Engineer: The target is a DUF4160 domain-containing protein: MPKIFEYLGIVIFFYSNEHEPIHVHAKKGEFQSKAEFGIRNGEITEIKIKNISGASPLKGKELKNFEIFLEKYAEKIVEKWVNYFVYHKDVEFEKITKKLK

The starting binder is a nanobody: EVQLVESGGGLVQTGGSLRLSCTASGSIFNFLAMGWYRQVPGTQYELVAGILFRTKIKYEDSVKGRFTISRDNAKNTLYLQMNSLKPEDTGMYYCAGLQDGATSLSWGQGTQVTVSS

Predicted starting complex, target first:
Amino acid sequence: MPKIFEYLGIVIFFYSNEHEPIHVHAKKGEFQSKAEFGIRNGEITEIKIKNISGASPLKGKELKNFEIFLEKYAEKIVEKWVNYFVYHKDVEFEKITKKLK
Amino acid sequence: EVQLVESGGGLVQTGGSLRLSCTASGSIFNFLAMGWYRQVPGTQYELVAGILFRTKIKYEDSVKGRFTISRDNAKNTLYLQMNSLKPEDTGMYYCAGLQDGATSLSWGQGTQVTVSS
Repeated sequence: MPKIFEYLGIVIFFYSNEHEPIHVHAKKGEFQSKAEFGIRNGEITEIKIKNISGASPLKGKELKNFEIFLEKYAEKIVEKWVNYFVYHKDVEFEKITKKLK
Repeated sequence: EVQLVESGGGLVQTGGSLRLSCTASGSIFNFLAMGWYRQVPGTQYELVAGILFRTKIKYEDSVKGRFTISRDNAKNTLYLQMNSLKPEDTGMYYCAGLQDGATSLSWGQGTQVTVSS
């Protein structure tokens, strides 16, 4: 599944979409978490970070960085998801080198 | 179990216009993405026009400037206004949508568009 972003060494990528909400995985080193996007009335209304069974979750600074990234890039992530899984279009990988606030 | 029902297809001459409609049995507010696909015989389905987040519109290059996608929330209906039709626009047109939280499209049964020279 494609990588879609990298932010401060955290790689964001799509994983299998079977039987799950719209989601992405985030990985840094051996640590991995996922984010699920709640959609209501065609809008993002909720983002939940979840553990992945059998993986150590992002924590501390890495978790905070991921949370900030999700806050700023939620619509772009979902747009890439729809483009890839629904419209069957290629998606670009984007490396975000500036620290988000 | 949302049903999508298309209408408005038919036979039209080159340069003519058609307006396709797609009415949902449930609320179209419950769709993250909606769009129109077409299939020309012997080809794969292609996206013609789509709406994401209720407002972000995309068109295939071959129809841009000629086709207009829109939603009427009060009527629970997605439209495709097709102007300046060409024979290559001939095909079966399908309404499709991604319900909030779904991972696959819901599809209508299709409506035939035939453009004669």

Where do they meet?

Analyst: Binder Leu32, Leu52 and Phe53 cover a largely hydrophobic patch that includes target Ile39, Ile44, Val78 and Val82. Binder Asp100 hydrogen-bonds to the target's loop at Asn41 and Gly42, while other side chains reach Val86 and Tyr87 on the target's helix. Numbering is sequential along each chain, with no antibody scheme. All structures and effects on binding are computed, not measured.

Engineer: Each candidate is compared with the parent sequence, the best design so far. What does mutating binder phenylalanine 29 to serine do?

Analyst: Predicted binding is about the same, so the parent stays. This CDR1 residue loses its backbone hydrogen bond with target Gly42, and binder Leu98 loses contact with target Val86, apparently at little cost.

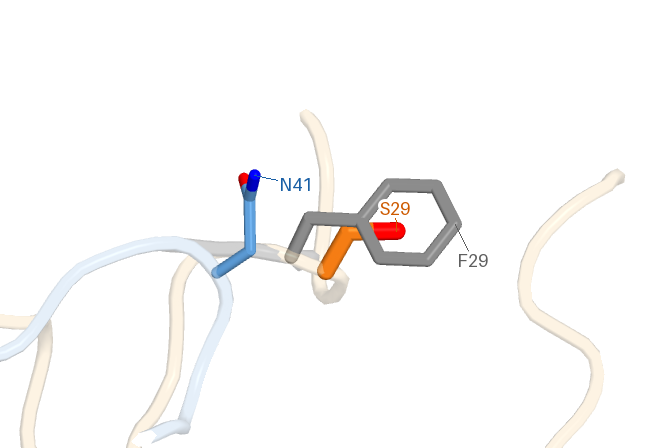
Phenylalanine 29 to serine beside target Asn41, with the old side chain gray, the new one orange and the target blue. Each close-up shows one of several predicted models, with close polar atoms joined by dashes; some don't hold up in repeat predictions, and the text doesn't count them.

Engineer: And leucine 105 to glutamine, in CDR3?

Analyst: That is predicted to boost binding, and it enters the parent sequence. Both side chains rest against target Val86, so the contacts don't explain the gain. A polar amide may suit a partly exposed position better.

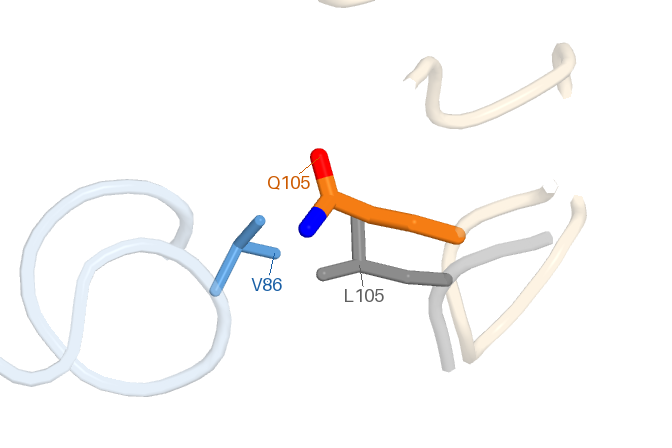
Leucine 105 to glutamine beside target Val86.

Engineer: What about methionine 34 to phenylalanine, in CDR1?

Analyst: It is computed to be neutral and isn't kept. Methionine only grazes target Tyr87, and the ring finds no lasting partner, although binder Leu32 gains contact with target Val82.

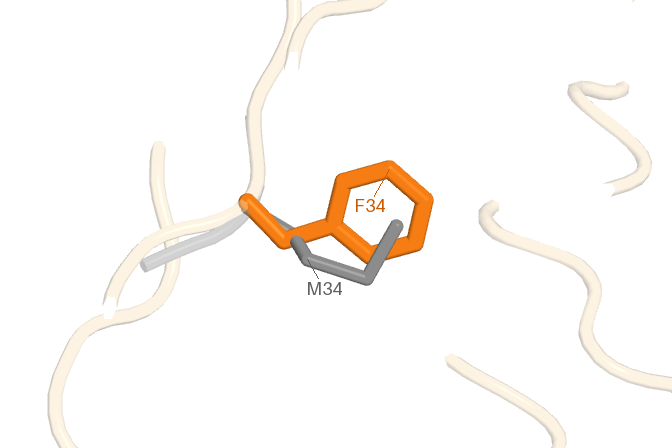
Methionine 34 to phenylalanine, with no target residue near enough to draw.

Engineer: Phenylalanine 53 to histidine, in CDR2?

Analyst: The mutation is predicted to diminish binding. Histidine keeps contact with target Ile44 and Val78 and adds a hydrogen bond to the Gly42 backbone, but no longer lies against Glu75. This patch probably prefers the more hydrophobic phenylalanine, which stays.

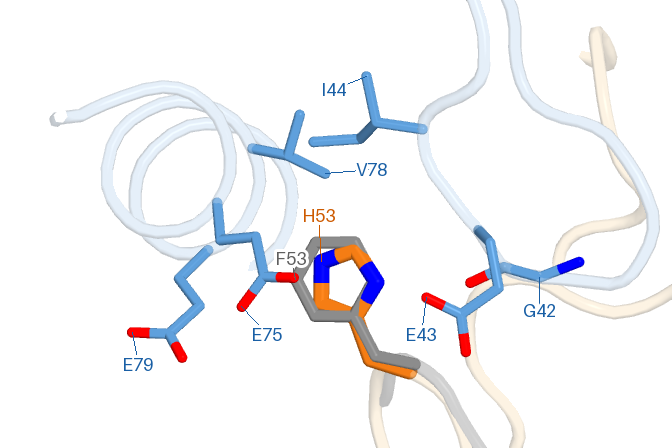
Phenylalanine 53 to histidine among target Gly42, Ile44, Glu75 and Val78.

Engineer: Suppose we combine alanine 33 to serine, threonine 103 to isoleucine and glutamine 105 to aspartate.

Analyst: That candidate is computed to be strongly unfavorable and is dropped. In the parent, binder Gln105 meets target Val86, while the other two positions only skim the target. The variant cannot be placed reliably. A charge beside valine could be costly, but no single mutation can be blamed.

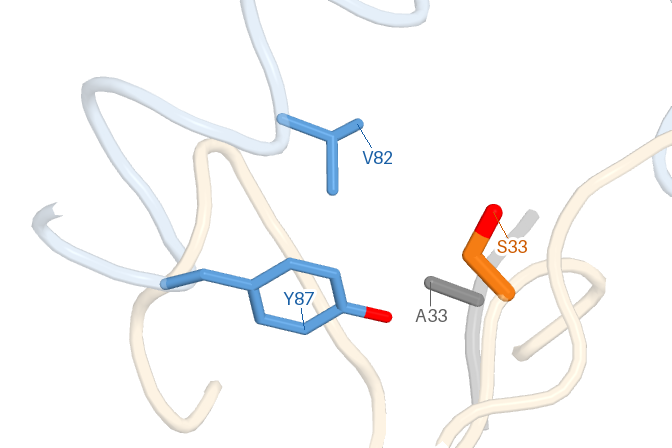
Alanine 33 to serine near target Val82 and Tyr87, with the variant overlaid on the parent's pose.

Engineer: How does leucine 32 to phenylalanine fare?

Analyst: It is computed to be unfavorable, so leucine remains. In CDR1, leucine sits against target Ile39 and Val78, and the ring additionally reaches Ile22, Gly42 and Val82. Touching more need not mean fitting better, and the rigid ring may crowd this spot.

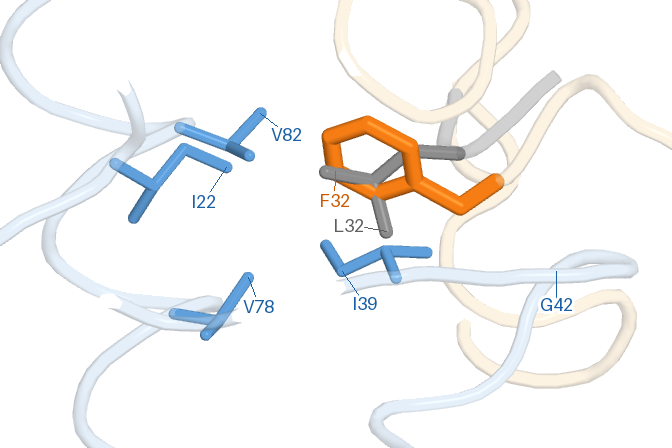
Leucine 32 to phenylalanine among target Ile22, Ile39, Gly42, Val78 and Val82.

Engineer: Aspartate 100 to tyrosine, in CDR3?

Analyst: This is predicted to diminish binding sharply and is discarded. Aspartate nestles against target Ile39 and Arg40 and hydrogen-bonds to the backbone of Asn41 and Gly42. With tyrosine, no dependable binding arrangement emerges. A compact carboxylate likely fits that loop in a way a bulky phenol cannot.

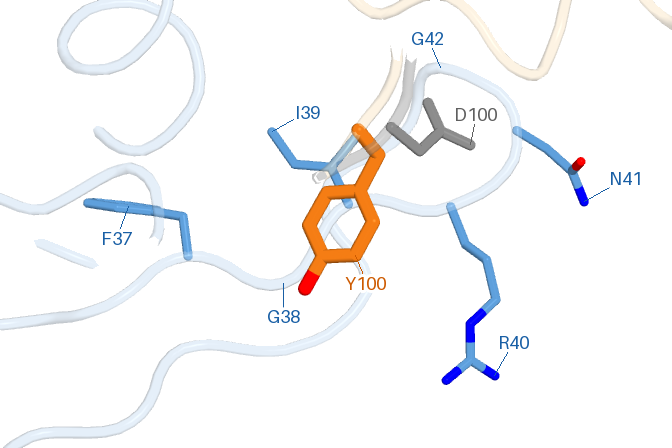
Aspartate 100 to tyrosine beside target Ile39, Arg40, Asn41 and Gly42.

Engineer: And isoleucine 51 to proline, in CDR2?

Analyst: The computed effect is strongly unfavorable, so isoleucine stays. It only brushes target Tyr87, yet the variant has no trustworthy pose. Proline lacks a backbone NH and restricts the chain, so it may distort the support for CDR2.

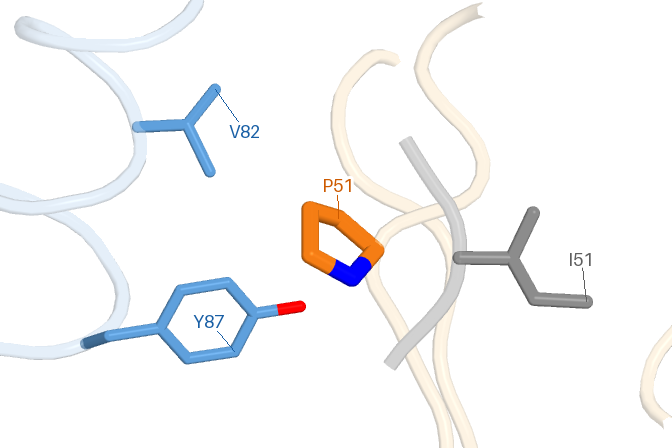
Isoleucine 51 to proline near target Val82 and Tyr87.

Engineer: What happens with leucine 98 to alanine, in CDR3?

Analyst: Binding is predicted to diminish, and the parent stands. Alanine still touches target Val86, and binder Leu32, Leu47 and Thr103 gain contacts with target Val82, Lys89 and Trp81, respectively. Those contacts don't explain the loss, though leucine's bulk may support the loop.

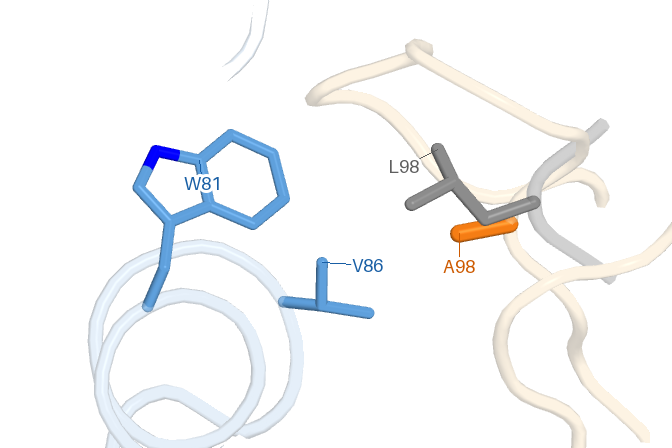
Leucine 98 to alanine near target Trp81 and Val86.

Engineer: Phenylalanine 29 to tryptophan?

Analyst: Predicted binding holds level, and the mutation is left out. Contact with target Asn41 replaces the backbone hydrogen bond with Gly42, with no evident benefit from the larger ring.

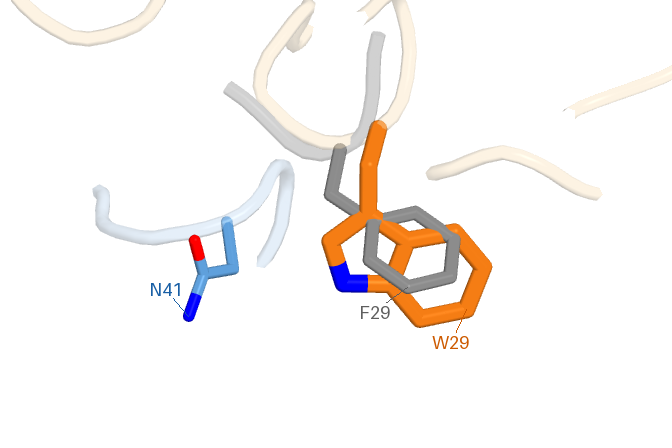
Phenylalanine 29 to tryptophan beside target Asn41.

Engineer: Leucine 52 to isoleucine, in CDR2?

Analyst: This is computed to be favorable and joins the parent sequence. Isoleucine retains target Glu79 and Val82 and also reaches Tyr87. Binder Met34 and Ile51 gain backbone hydrogen bonds to that tyrosine, and binder Leu32 meets target Val82. Branching nearer the backbone may seat this face more snugly on the helix.

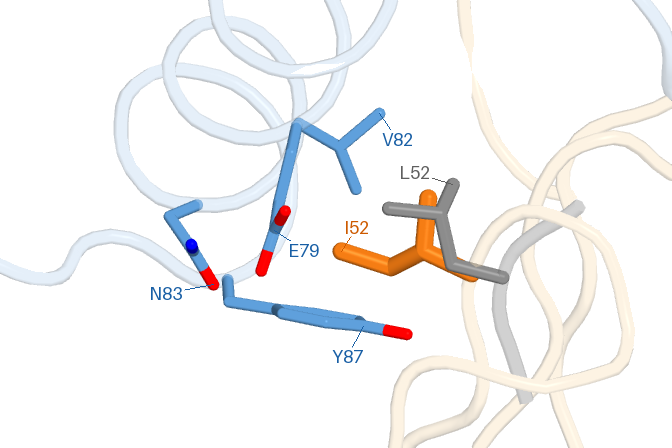
Leucine 52 to isoleucine among target Glu79, Val82, Asn83 and Tyr87.

Engineer: How about phenylalanine 29 to tyrosine, isoleucine 51 to threonine and arginine 54 to leucine together?

Analyst: The combination is predicted to diminish binding and isn't adopted. Binder position 29 trades contact with target Asn41 for a backbone hydrogen bond with Gly42, and position 51 keeps its bond to target Tyr87. Position 54 loses a salt bridge with target Glu43 and a hydrogen bond to Asn41. Their separate effects are unresolved.

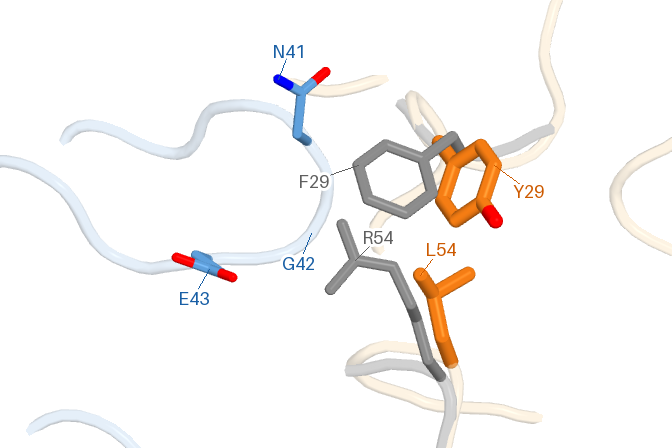
Phenylalanine 29 to tyrosine and arginine 54 to leucine near target Asn41, Gly42 and Glu43.

Engineer: And alanine 33 to serine alone?

Analyst: It is computed to be unfavorable, so alanine stays. Both residues lightly touch target Val82 and Tyr87, and serine also grazes Val86. Its hydroxyl may shed water there without finding a hydrogen-bond partner.

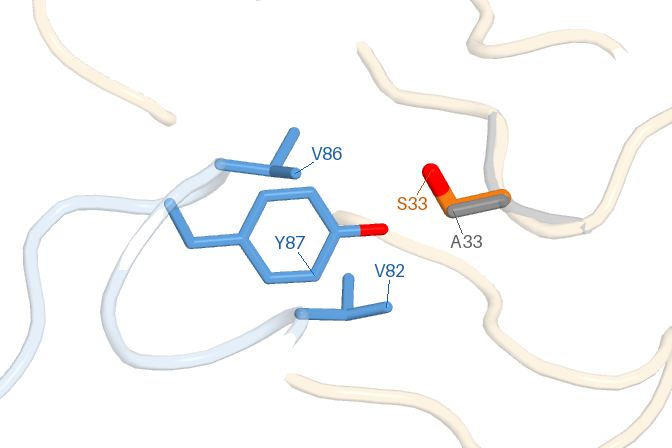
Alanine 33 to serine near target Val82, Val86 and Tyr87.

Engineer: What does phenylalanine 29 to serine do in the current parent?

Analyst: Again it is computed to be neutral and isn't kept. Contact with target Asn41 fades to a light touch on Asn41 and Gly42, suggesting the ring contributes little.

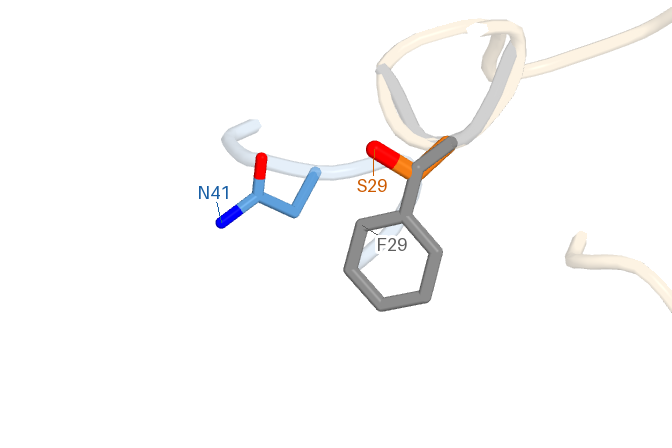
Phenylalanine 29 to serine next to target Asn41.

Engineer: Take alanine 33 to serine, lysine 56 to isoleucine and lysine 58 to threonine together.

Analyst: Predicted binding is essentially unchanged, so the parent stays. Binder Ser33 remains in faint contact, and Ile56 lies against target Glu79 as lysine does. Binder Lys58 hardly engages the target, whereas Thr58 leans on target Tyr87 and hydrogen-bonds to Lys89. One or both lysine replacements may offset the serine's cost.

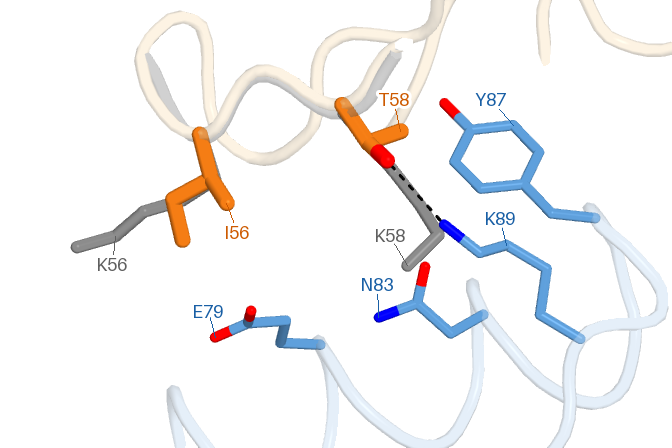
Lysine 58 to threonine and lysine 56 to isoleucine near target Glu79, Asn83, Tyr87 and Lys89.

Engineer: What about phenylalanine 29 to serine, arginine 54 to glycine and lysine 58 to threonine?

Analyst: Together they are predicted to boost binding, and all three are carried forward. Binder Ser29 makes a backbone hydrogen bond with target Gly42, Gly54 gives up arginine's bonds to target Asn41 and Glu43, and binder Ala33 settles against target Val82. Binder Thr58 again engages target Tyr87 and Lys89. Removing a positive charge near that lysine plausibly helps, but no candidate isolates the mutation at 54 or 58.

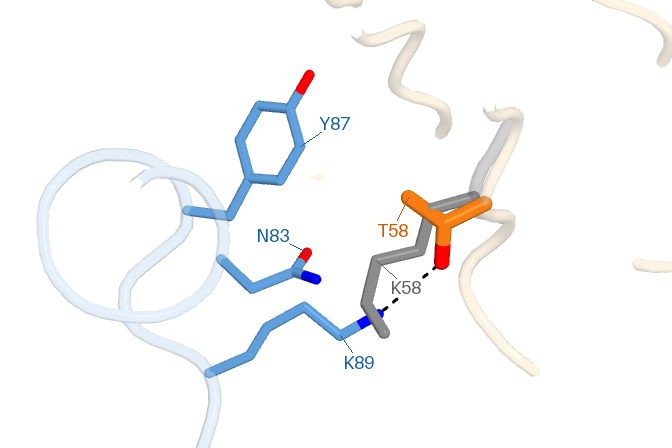
Lysine 58 to threonine beside target Asn83, Tyr87 and Lys89.

Engineer: Methionine 34 to glutamate?

Analyst: The computed effect is neutral, and methionine stays. The hydrogen bond to target Tyr87 persists, presumably because it uses the binder's backbone. Binder Ser29 loses its bond with target Gly42 without apparent cost.

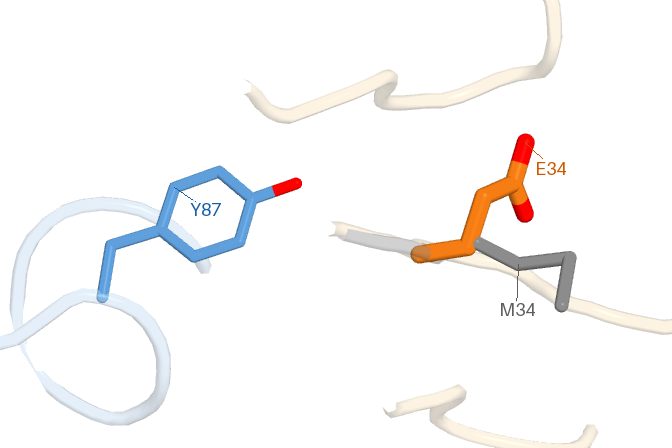
Methionine 34 to glutamate beside target Tyr87.

Engineer: Which design comes out best overall?

Analyst: The one carrying Ser29, Ile52, Gly54, Thr58 and Gln105, which has a confidently modelled interface and is predicted to bind far better than the start: EVQLVESGGGLVQTGGSLRLSCTASGSISNFLAMGWYRQVPGTQYELVAGIIFGTKITYEDSVKGRFTISRDNAKNTLYLQMNSLKPEDTGMYYCAGLQDGATSQSWGQGTQVTVSS

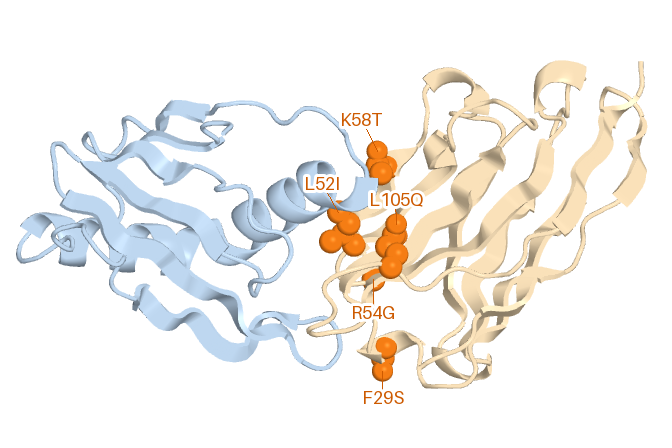
The final complex, with the target pale blue, the binder pale orange and side chains that differ from the start as orange spheres.

Engineer: So what does this target want from a binder?

Analyst: The predictions favor a well-fitted hydrophobic center, with binder Leu32, Ala33, Ile52 and Phe53 over target Ile39, Ile44, Val78 and Val82. On one side, they favor binder Asp100 against the target's Asn41 and Gly42 backbone. On the other, target Tyr87 is held by binder Leu47, Ile52 and Thr58 and the backbone at 34 and 51, while binder Gln105 meets target Val86. Binder positions 29 and 34 tolerate varied side chains.

They disfavor a bulky ring at binder position 32 or 100, serine alone at 33, histidine at 53, proline at 51 and trimming Leu98 to alanine.